The target was an ABM domain-containing protein from Enterobacterales, with this sequence: MHSLINVIAYITAKPGHETIVERALKVAEQAVQAEAGCQSYVLTQDIQQPRRYVMLECWSSQDALDTHMQQPPFKTLLAEIDGLAELEVVVTKTLAE

The starting design was a 70-residue minibinder: SPSEEREEYIRILIQIMILMLRHPPTREGMRKIYERVRRDNPGASPALIARAFKAAAEMRIRNRAPEEEQ

Co-folded model of the target and the binder:
């Protein structure tokens, strides 16, 4: 039985780096849509904390997530935001009824 | 070169993140990940690997409850 893998990625741009971080996230959002196993990959912004972005992700399997992290869209994103944003990642499984 | 070192840092950081997503977030689990990363990247300096581990640890990656080890 394979559960979908949910990822909640919090990306908080350091002051003065918001535009660069947001652009990098938007590029990744578009590029990731075509990746195998990507169920959803949606960029959102904290309504009360404008420098805080949240990528809401769903992957068909852990292997799909692992593969995604080794693909150019994620590598490019990480290279562009490293040092310019703080990252926190929470991985969840959907609870069965 | 600085550019090549940065690319190596990003590659190692991603390797650590992937391993952290698959292993318990315990002291022993992190030690095993460190040993694996050292073994897989023999040309990388200890300082570079340590920097990548610090960055990965600060990401607070969570996918398993710590009690699974206990």
């Amino acid at each position: 039985m394979h559960s979908l893998i949910n990822v909640i990625a919090y990306i908080t741009a350091k002051p003065g780096h918001e535009t660069i971080v947001e652009r990098a996230l938007k590029v990744a959002e578009q590029a990731v849509q075509a990746e195998a196993g990507c169920q959803s990959y949606v960029l959102t912004q904290d309504i009360q904390q404008p420098r805080r972005y949240v990528m809401l992700e769903c992957w068909s399997s852990q292997d799909a997530l692992d593969t995604h992290m080794q693909q150019p869209p994620f590598k490019t994103l990480l290279a562009e935001i490293d040092g310019l944003a703080e990252l926190e990642v929470v991985v969840t499984k959907t609870l069965a009824e | 070169s600085p550019s090549e070192e940065r690319e190596e840092y990003i590659r190692i950081l991603i390797q650590i993140m992937i391993l952290m997503l698959r292993h318990p977030p315990t002291r022993e689990g992190m030690r095993k990940i460190y040993e694996r990363v050292r073994r897989d990247n023999p040309g990388a300096s200890p300082a570079l690997i340590a920097r990548a581990f610090k960055a990965a640890a600060e990401m607070r990656i969570r996918n398993r409850a710590p009690e699974e080890e206990q």

Nothing here was measured; every structure and every outcome came from computational prediction.

The first design changed the binder from I to D at position 14 and L to V at position 21. This variant was predicted to bind less well than its parent, the starting design. On the binder's first helix, I14 had nestled against target M69, F74, K75 and L78. Aspartate formed a salt bridge with K75 but let go of M69 and F74, while the shorter V21 no longer reached target V91. The new charge pair probably could not repay the lost hydrophobic packing.

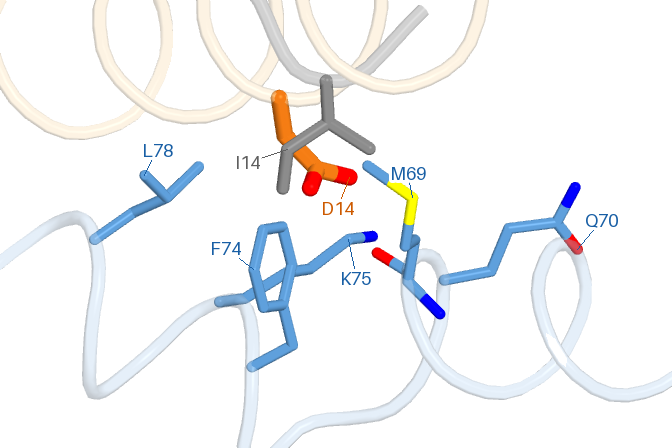
I to D at position 14, with the old side chain gray, the new one orange, and target M69, Q70, F74, K75 and L78 blue. Each close-up shows one of several predicted models, with close polar atoms joined by dashes; the text follows the consensus of the predictions, so the two can differ.

Next came R to K at position 6, I to K at position 10 and R to A at position 62. The modelled complex appeared far less stable than the parent. Binder R6 had engaged target A79 and D82, I10 had rested on target L78 and A79, and R62 had made backbone hydrogen bonds to target V89 and V91. The variant could not be placed reliably, so a penalty for burying lysine at position 10 remained a guess.

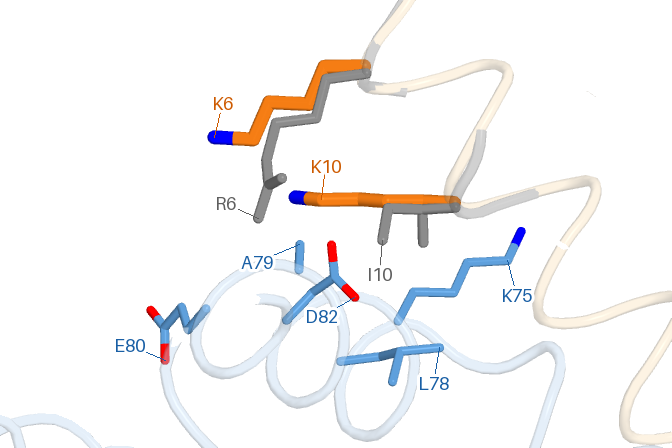
I to K at position 10 and R to K at position 6, overlaid on the parent's pose, with target K75, L78, A79, E80 and D82.

With R to E at position 6, Y to A at position 9 and I to V at position 10, predicted binding was greatly reduced. No trustworthy arrangement emerged. Binder R6 and Y9 had both contacted target D82, so glutamate may have repelled that acid while the smaller side chains gave up packing.

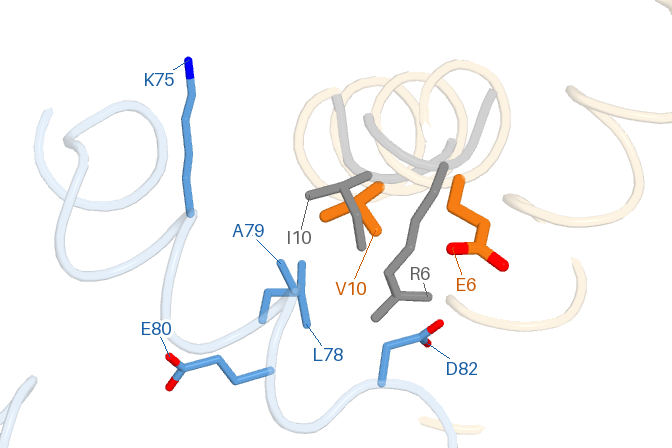
I to V at position 10 and R to E at position 6, overlaid on the parent's pose, with target K75, L78, A79, E80 and D82.

Combining I to V at position 10, M to E at position 17 and R to P at position 22 was expected to leave the binder much less able to bind. Its placement was again uncertain. Glutamate put a charge where binder M17 had met target M69 and F74, and proline can disrupt a helix; either could have contributed.

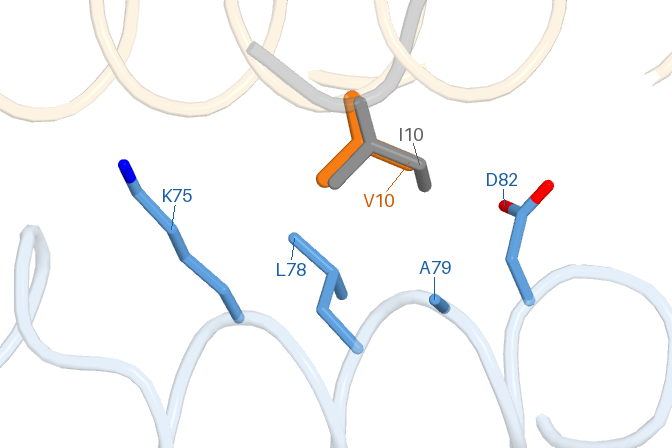
I to V at position 10, overlaid on the parent's pose, with target K75, L78, A79 and D82.

Carrying R to D at position 22 and N to F at position 63, the computed complex looked less stable than the parent. Binder R22 had formed salt bridges with target D63 and D66, whereas neither new residue kept a lasting contact. Aspartate was presumably a poor partner for that acidic patch.

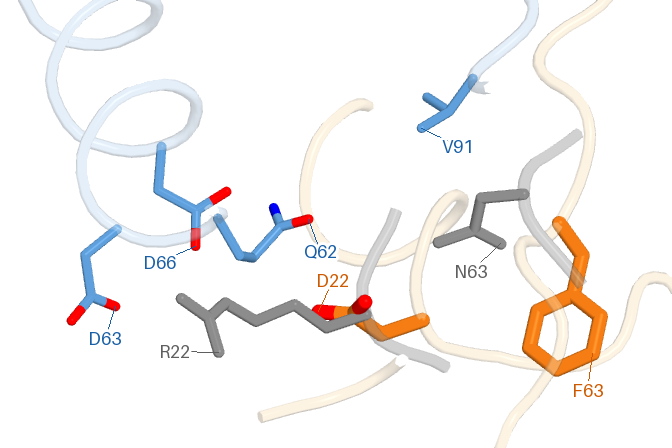
R to D at position 22 and N to F at position 63, with target Q62, D63, D66 and V91.

With Y to R at position 9, I to S at position 18 and R to K at position 60, modelled binding was reduced. Binder R9 gained a salt bridge to target D82, and K60 traded arginine's bridge to target E88 for backbone hydrogen bonds to L87 and V89. But where binder I18 had covered target D66, M69 and Q70, serine only grazed M69, a loss that may have outweighed the gains.

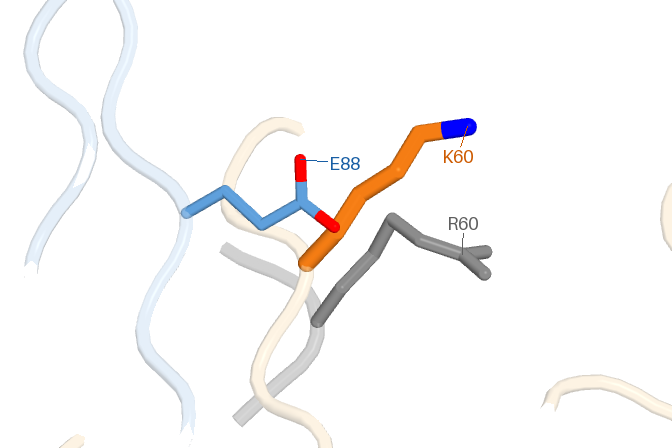
R to K at position 60, with target E88.

The design with L to K at position 13, I to D at position 14 and L to V at position 21 was predicted to bind far less well than the parent, and its docking was unresolved. Only the lysine distinguished it from the first design. Binder L13 had leaned on target L78, so a charge there likely eroded an already thinned hydrophobic face.

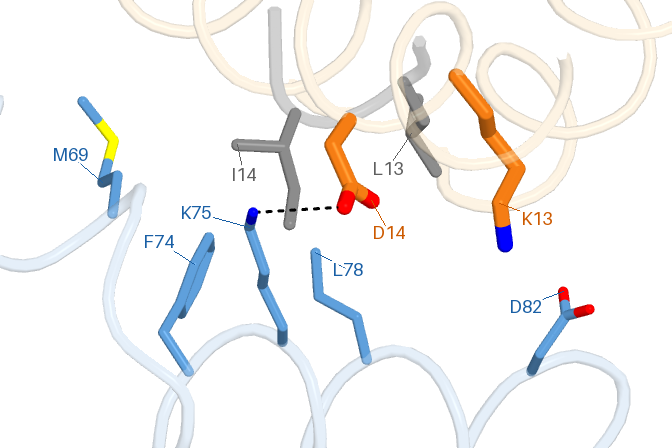
I to D at position 14 and L to K at position 13, with target M69, F74, K75, L78 and D82.

After L to F at position 13, L to K at position 21 and R to H at position 62, the predicted complex appeared much less stable than the parent. There was no dependable structure to inspect. Binder L21 had sat against target M69 and V91, an unpromising home for lysine, although that edit was not isolated.

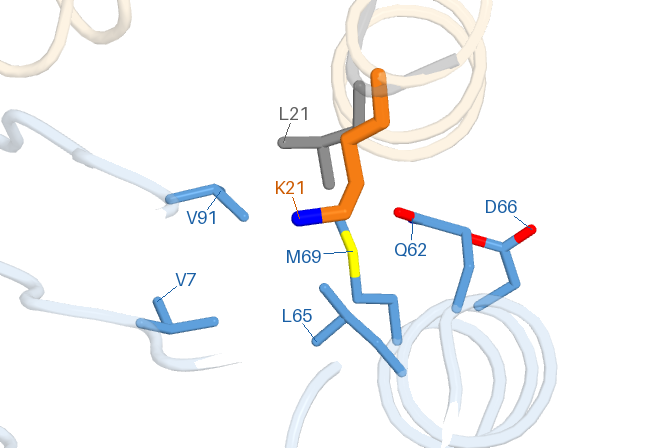
L to K at position 21, overlaid on the parent's pose, with target V7, Q62, L65, D66, M69 and V91.

With R to D at position 11 and R to N at position 60, computed binding was enhanced, and this design became the parent. Binder R11 had made no consistent contact, but aspartate formed a salt bridge with target K75. Binder N60 merely brushed target E88 and V89, and the bridges to target E88 and D82 disappeared. Reaching K75 from position 11, without sacrificing a hydrophobic residue, may have made the trade worthwhile.

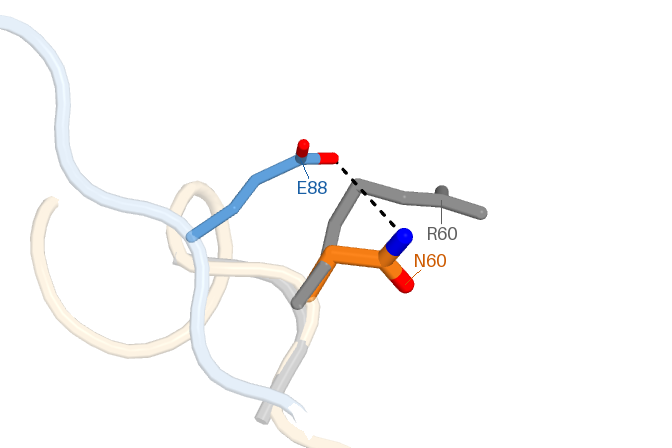
R to N at position 60, with target E88.

A variant with I to L at position 10, E to A at position 58 and M to V at position 59 was expected to bind less well than this new parent. Binder L10 kept isoleucine's partners. On the third helix, V59 still touched target L87 but lacked methionine's backbone hydrogen bond to target V89, and binder M17 slipped off target F74. Polar contacts were gained elsewhere, so the explanation was incomplete.

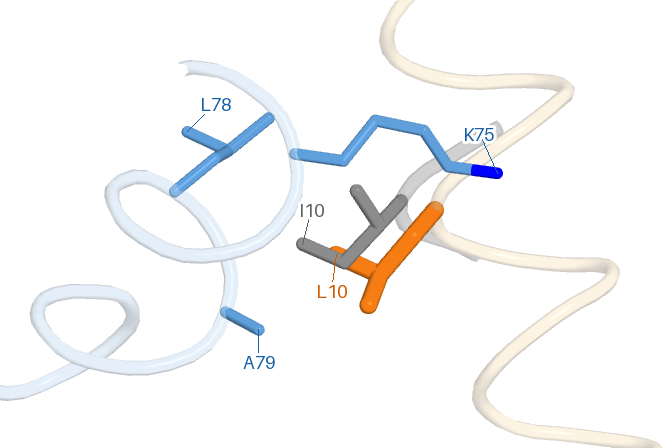
I to L at position 10, with target K75, L78 and A79.

Carrying E to S at position 58 and N to A at position 63, the modelled complex appeared about as stable as the parent, which was retained. Binder position 58 still skimmed target L87, and position 63 lost only a faint touch on target V91.

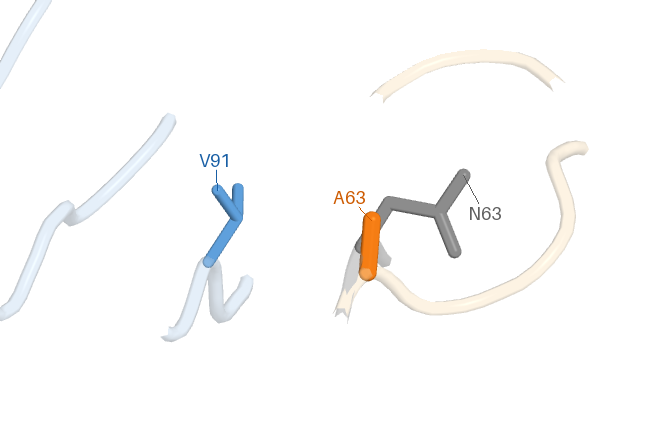
N to A at position 63, with target V91.

With E to A at position 8, I to V at position 14 and L to M at position 21, predicted binding improved, and all three edits were carried forward. Binder V14 kept target M69, F74 and K75 while exchanging L78 for Q70, and M21 kept target M69 and V91. Position 8 stayed off the interface. Binder I10 now reached target K75, and R6 regained its bridge to target D82, suggesting that the helix had settled more snugly.

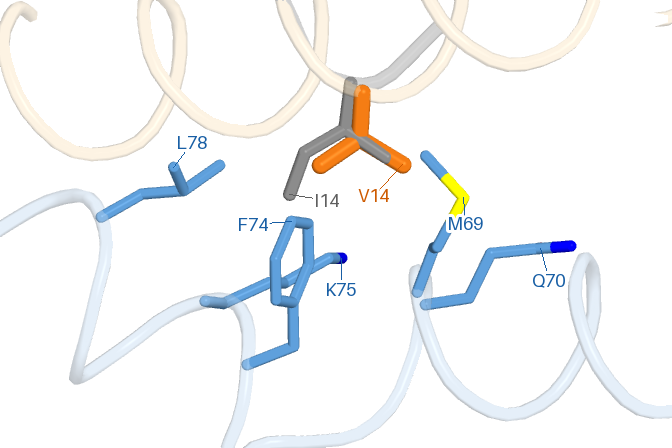
I to V at position 14, with target M69, Q70, F74, K75 and L78.

Then came I to L at position 10, M to I at position 59 and N to V at position 60, which were predicted to leave the binder less able to bind. Binder I59 added packing on target V89, but L10 lost target K75 and L78, V60 lost target E88, and V14 lost target F74. Both designs with leucine at position 10 had fallen short, hinting that isoleucine's shape fitted better.

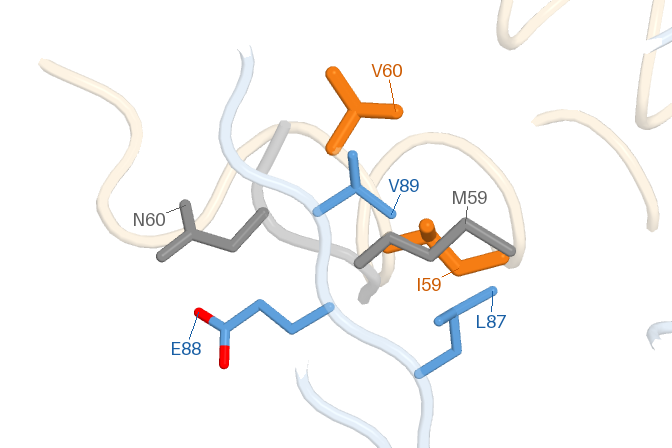
M to I at position 59 and N to V at position 60, with target L87, E88 and V89.

Bearing R to H at position 6, V to L at position 14 and M to W at position 21, the computed complex looked far less stable than the parent. Histidine lost arginine's hydrogen bond to target A79 and its bridge to D82. Binder L14 gained target L78 but left M69 and Q70, while W21 added target L65. The extra bulk may have unseated the helix, since binder I10 and I18 also lost contacts.

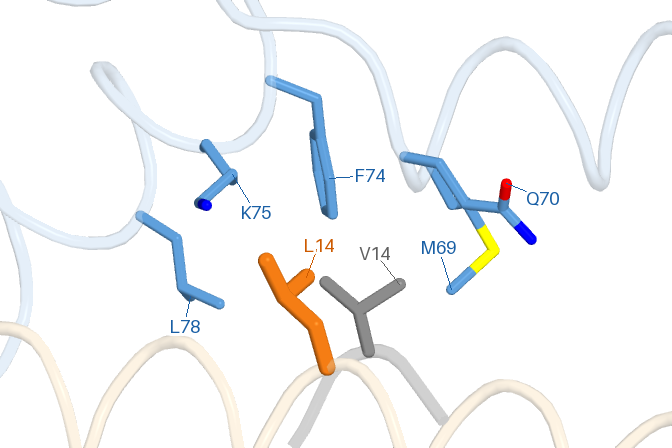
V to L at position 14, with target M69, Q70, F74, K75 and L78.

With R to K at position 6, E to A at position 58 and N to G at position 63, modelled binding was enhanced, making this the parent. Binder K6 preserved the hydrogen bond to the backbone of target A79 and lay against A79 and D82, without the salt bridge. Binder A58 remained marginal, and G63 had less contact with target V91 than asparagine had. These contacts did not clearly explain the gain.

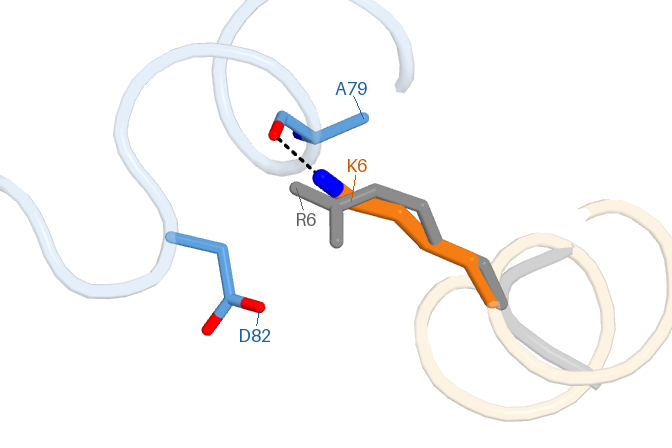
R to K at position 6, with target A79 and D82.

The variant with M to F at position 17, R to H at position 51 and G to F at position 63 was expected to bind far less well. Yet binder F17 kept target M69 and F74 and added V89, F63 pressed against target V91, and position 51 stayed clear. Binder M59, however, lost its backbone hydrogen bond to target V89. Perhaps the rings crowded the binder's backbone away from that strand.

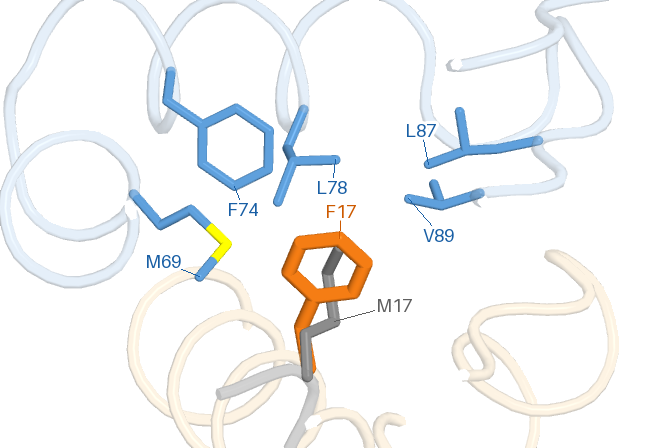
M to F at position 17, with target M69, F74, L78, L87 and V89.

Carrying R to P at position 27, D to E at position 40 and E to D at position 67, the predicted complex appeared roughly as stable as the parent, which stayed. These binder positions, on the second helix and in a loop, made no persistent contact with the target before or after.

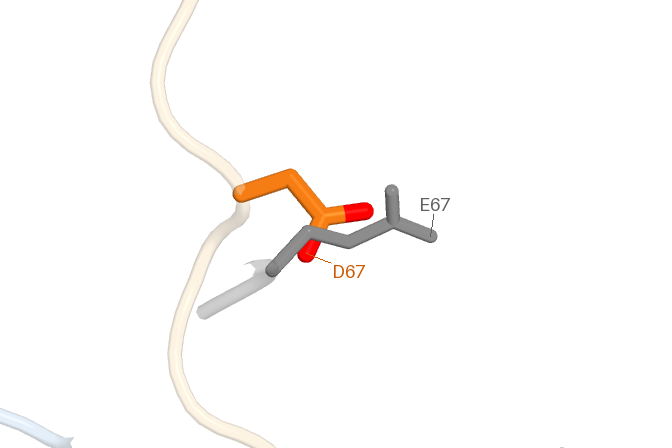
E to D at position 67, with no target residue near enough to draw.

With P to D at position 25, D to E at position 40 and A to V at position 55, computed binding was essentially maintained, and the edits were not kept. Spread over a loop and the second and third helices, neither the old residues nor the new engaged the target.

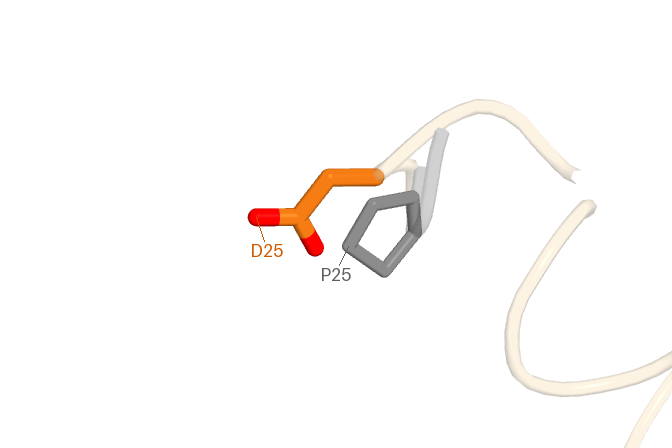
P to D at position 25, with no target residue close enough to show.

The design with G to A at position 29 and D to E at position 40 was predicted to bind about as well as the parent and did not replace it. Both were mild changes on the second helix, without regular target contact.

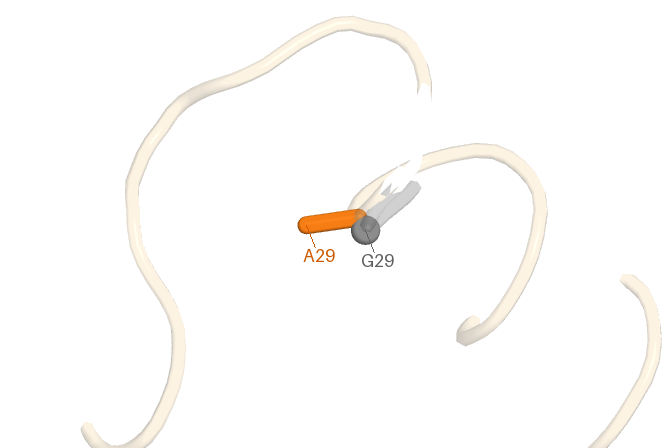
G to A at position 29, with no target residue within drawing range.

The best design overall was therefore the one completed by the edits at positions 6, 58 and 63: SPSEEKEAYIDILVQIMILMMRHPPTREGMRKIYERVRRDNPGASPALIARAFKAAAAMNIRGRAPEEEQ

It differed from the start in carrying K6, A8, D11, V14, M21, A58, N60 and G63. It was predicted to bind far better, with a confidently modelled interface.

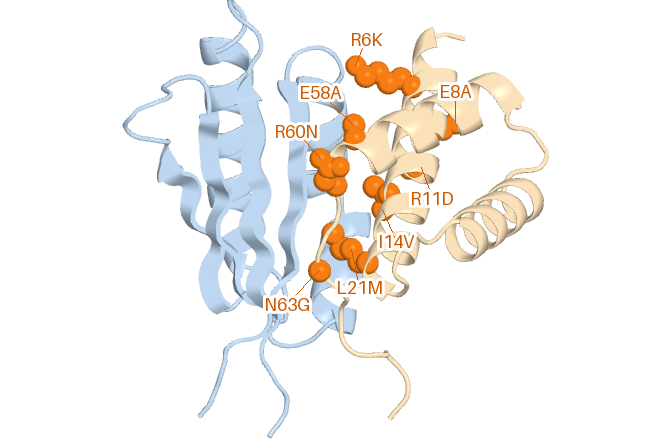
The whole final complex, with the target pale blue, the binder pale orange, and side chains that differ from the start as orange spheres.

So what did this target want? The predictions favored a helix with a hydrophobic face of moderate bulk: binder I10, V14, M17, I18 and M21, laid across target M69, F74, L78, A79 and V91. Around that face they favored complementary charges, with lysine or arginine at position 6 near target A79 and D82, aspartate at 11 for target K75, and arginine at 22 for target D63 and D66. Binder M59 and R62 secured the target's strand through backbone hydrogen bonds to V89, with the methionine also covering target L87.

Because edits came in groups, the warnings about individual positions remained inferences. The predictions argued against charges at binder positions 10, 13, 14, 17 and 21, a small polar residue at 18, acids at 6 or 22, proline at 22, and branched replacements for M59. They also argued against large aromatic rings at 17 or 21, even when those rings touched more of the target.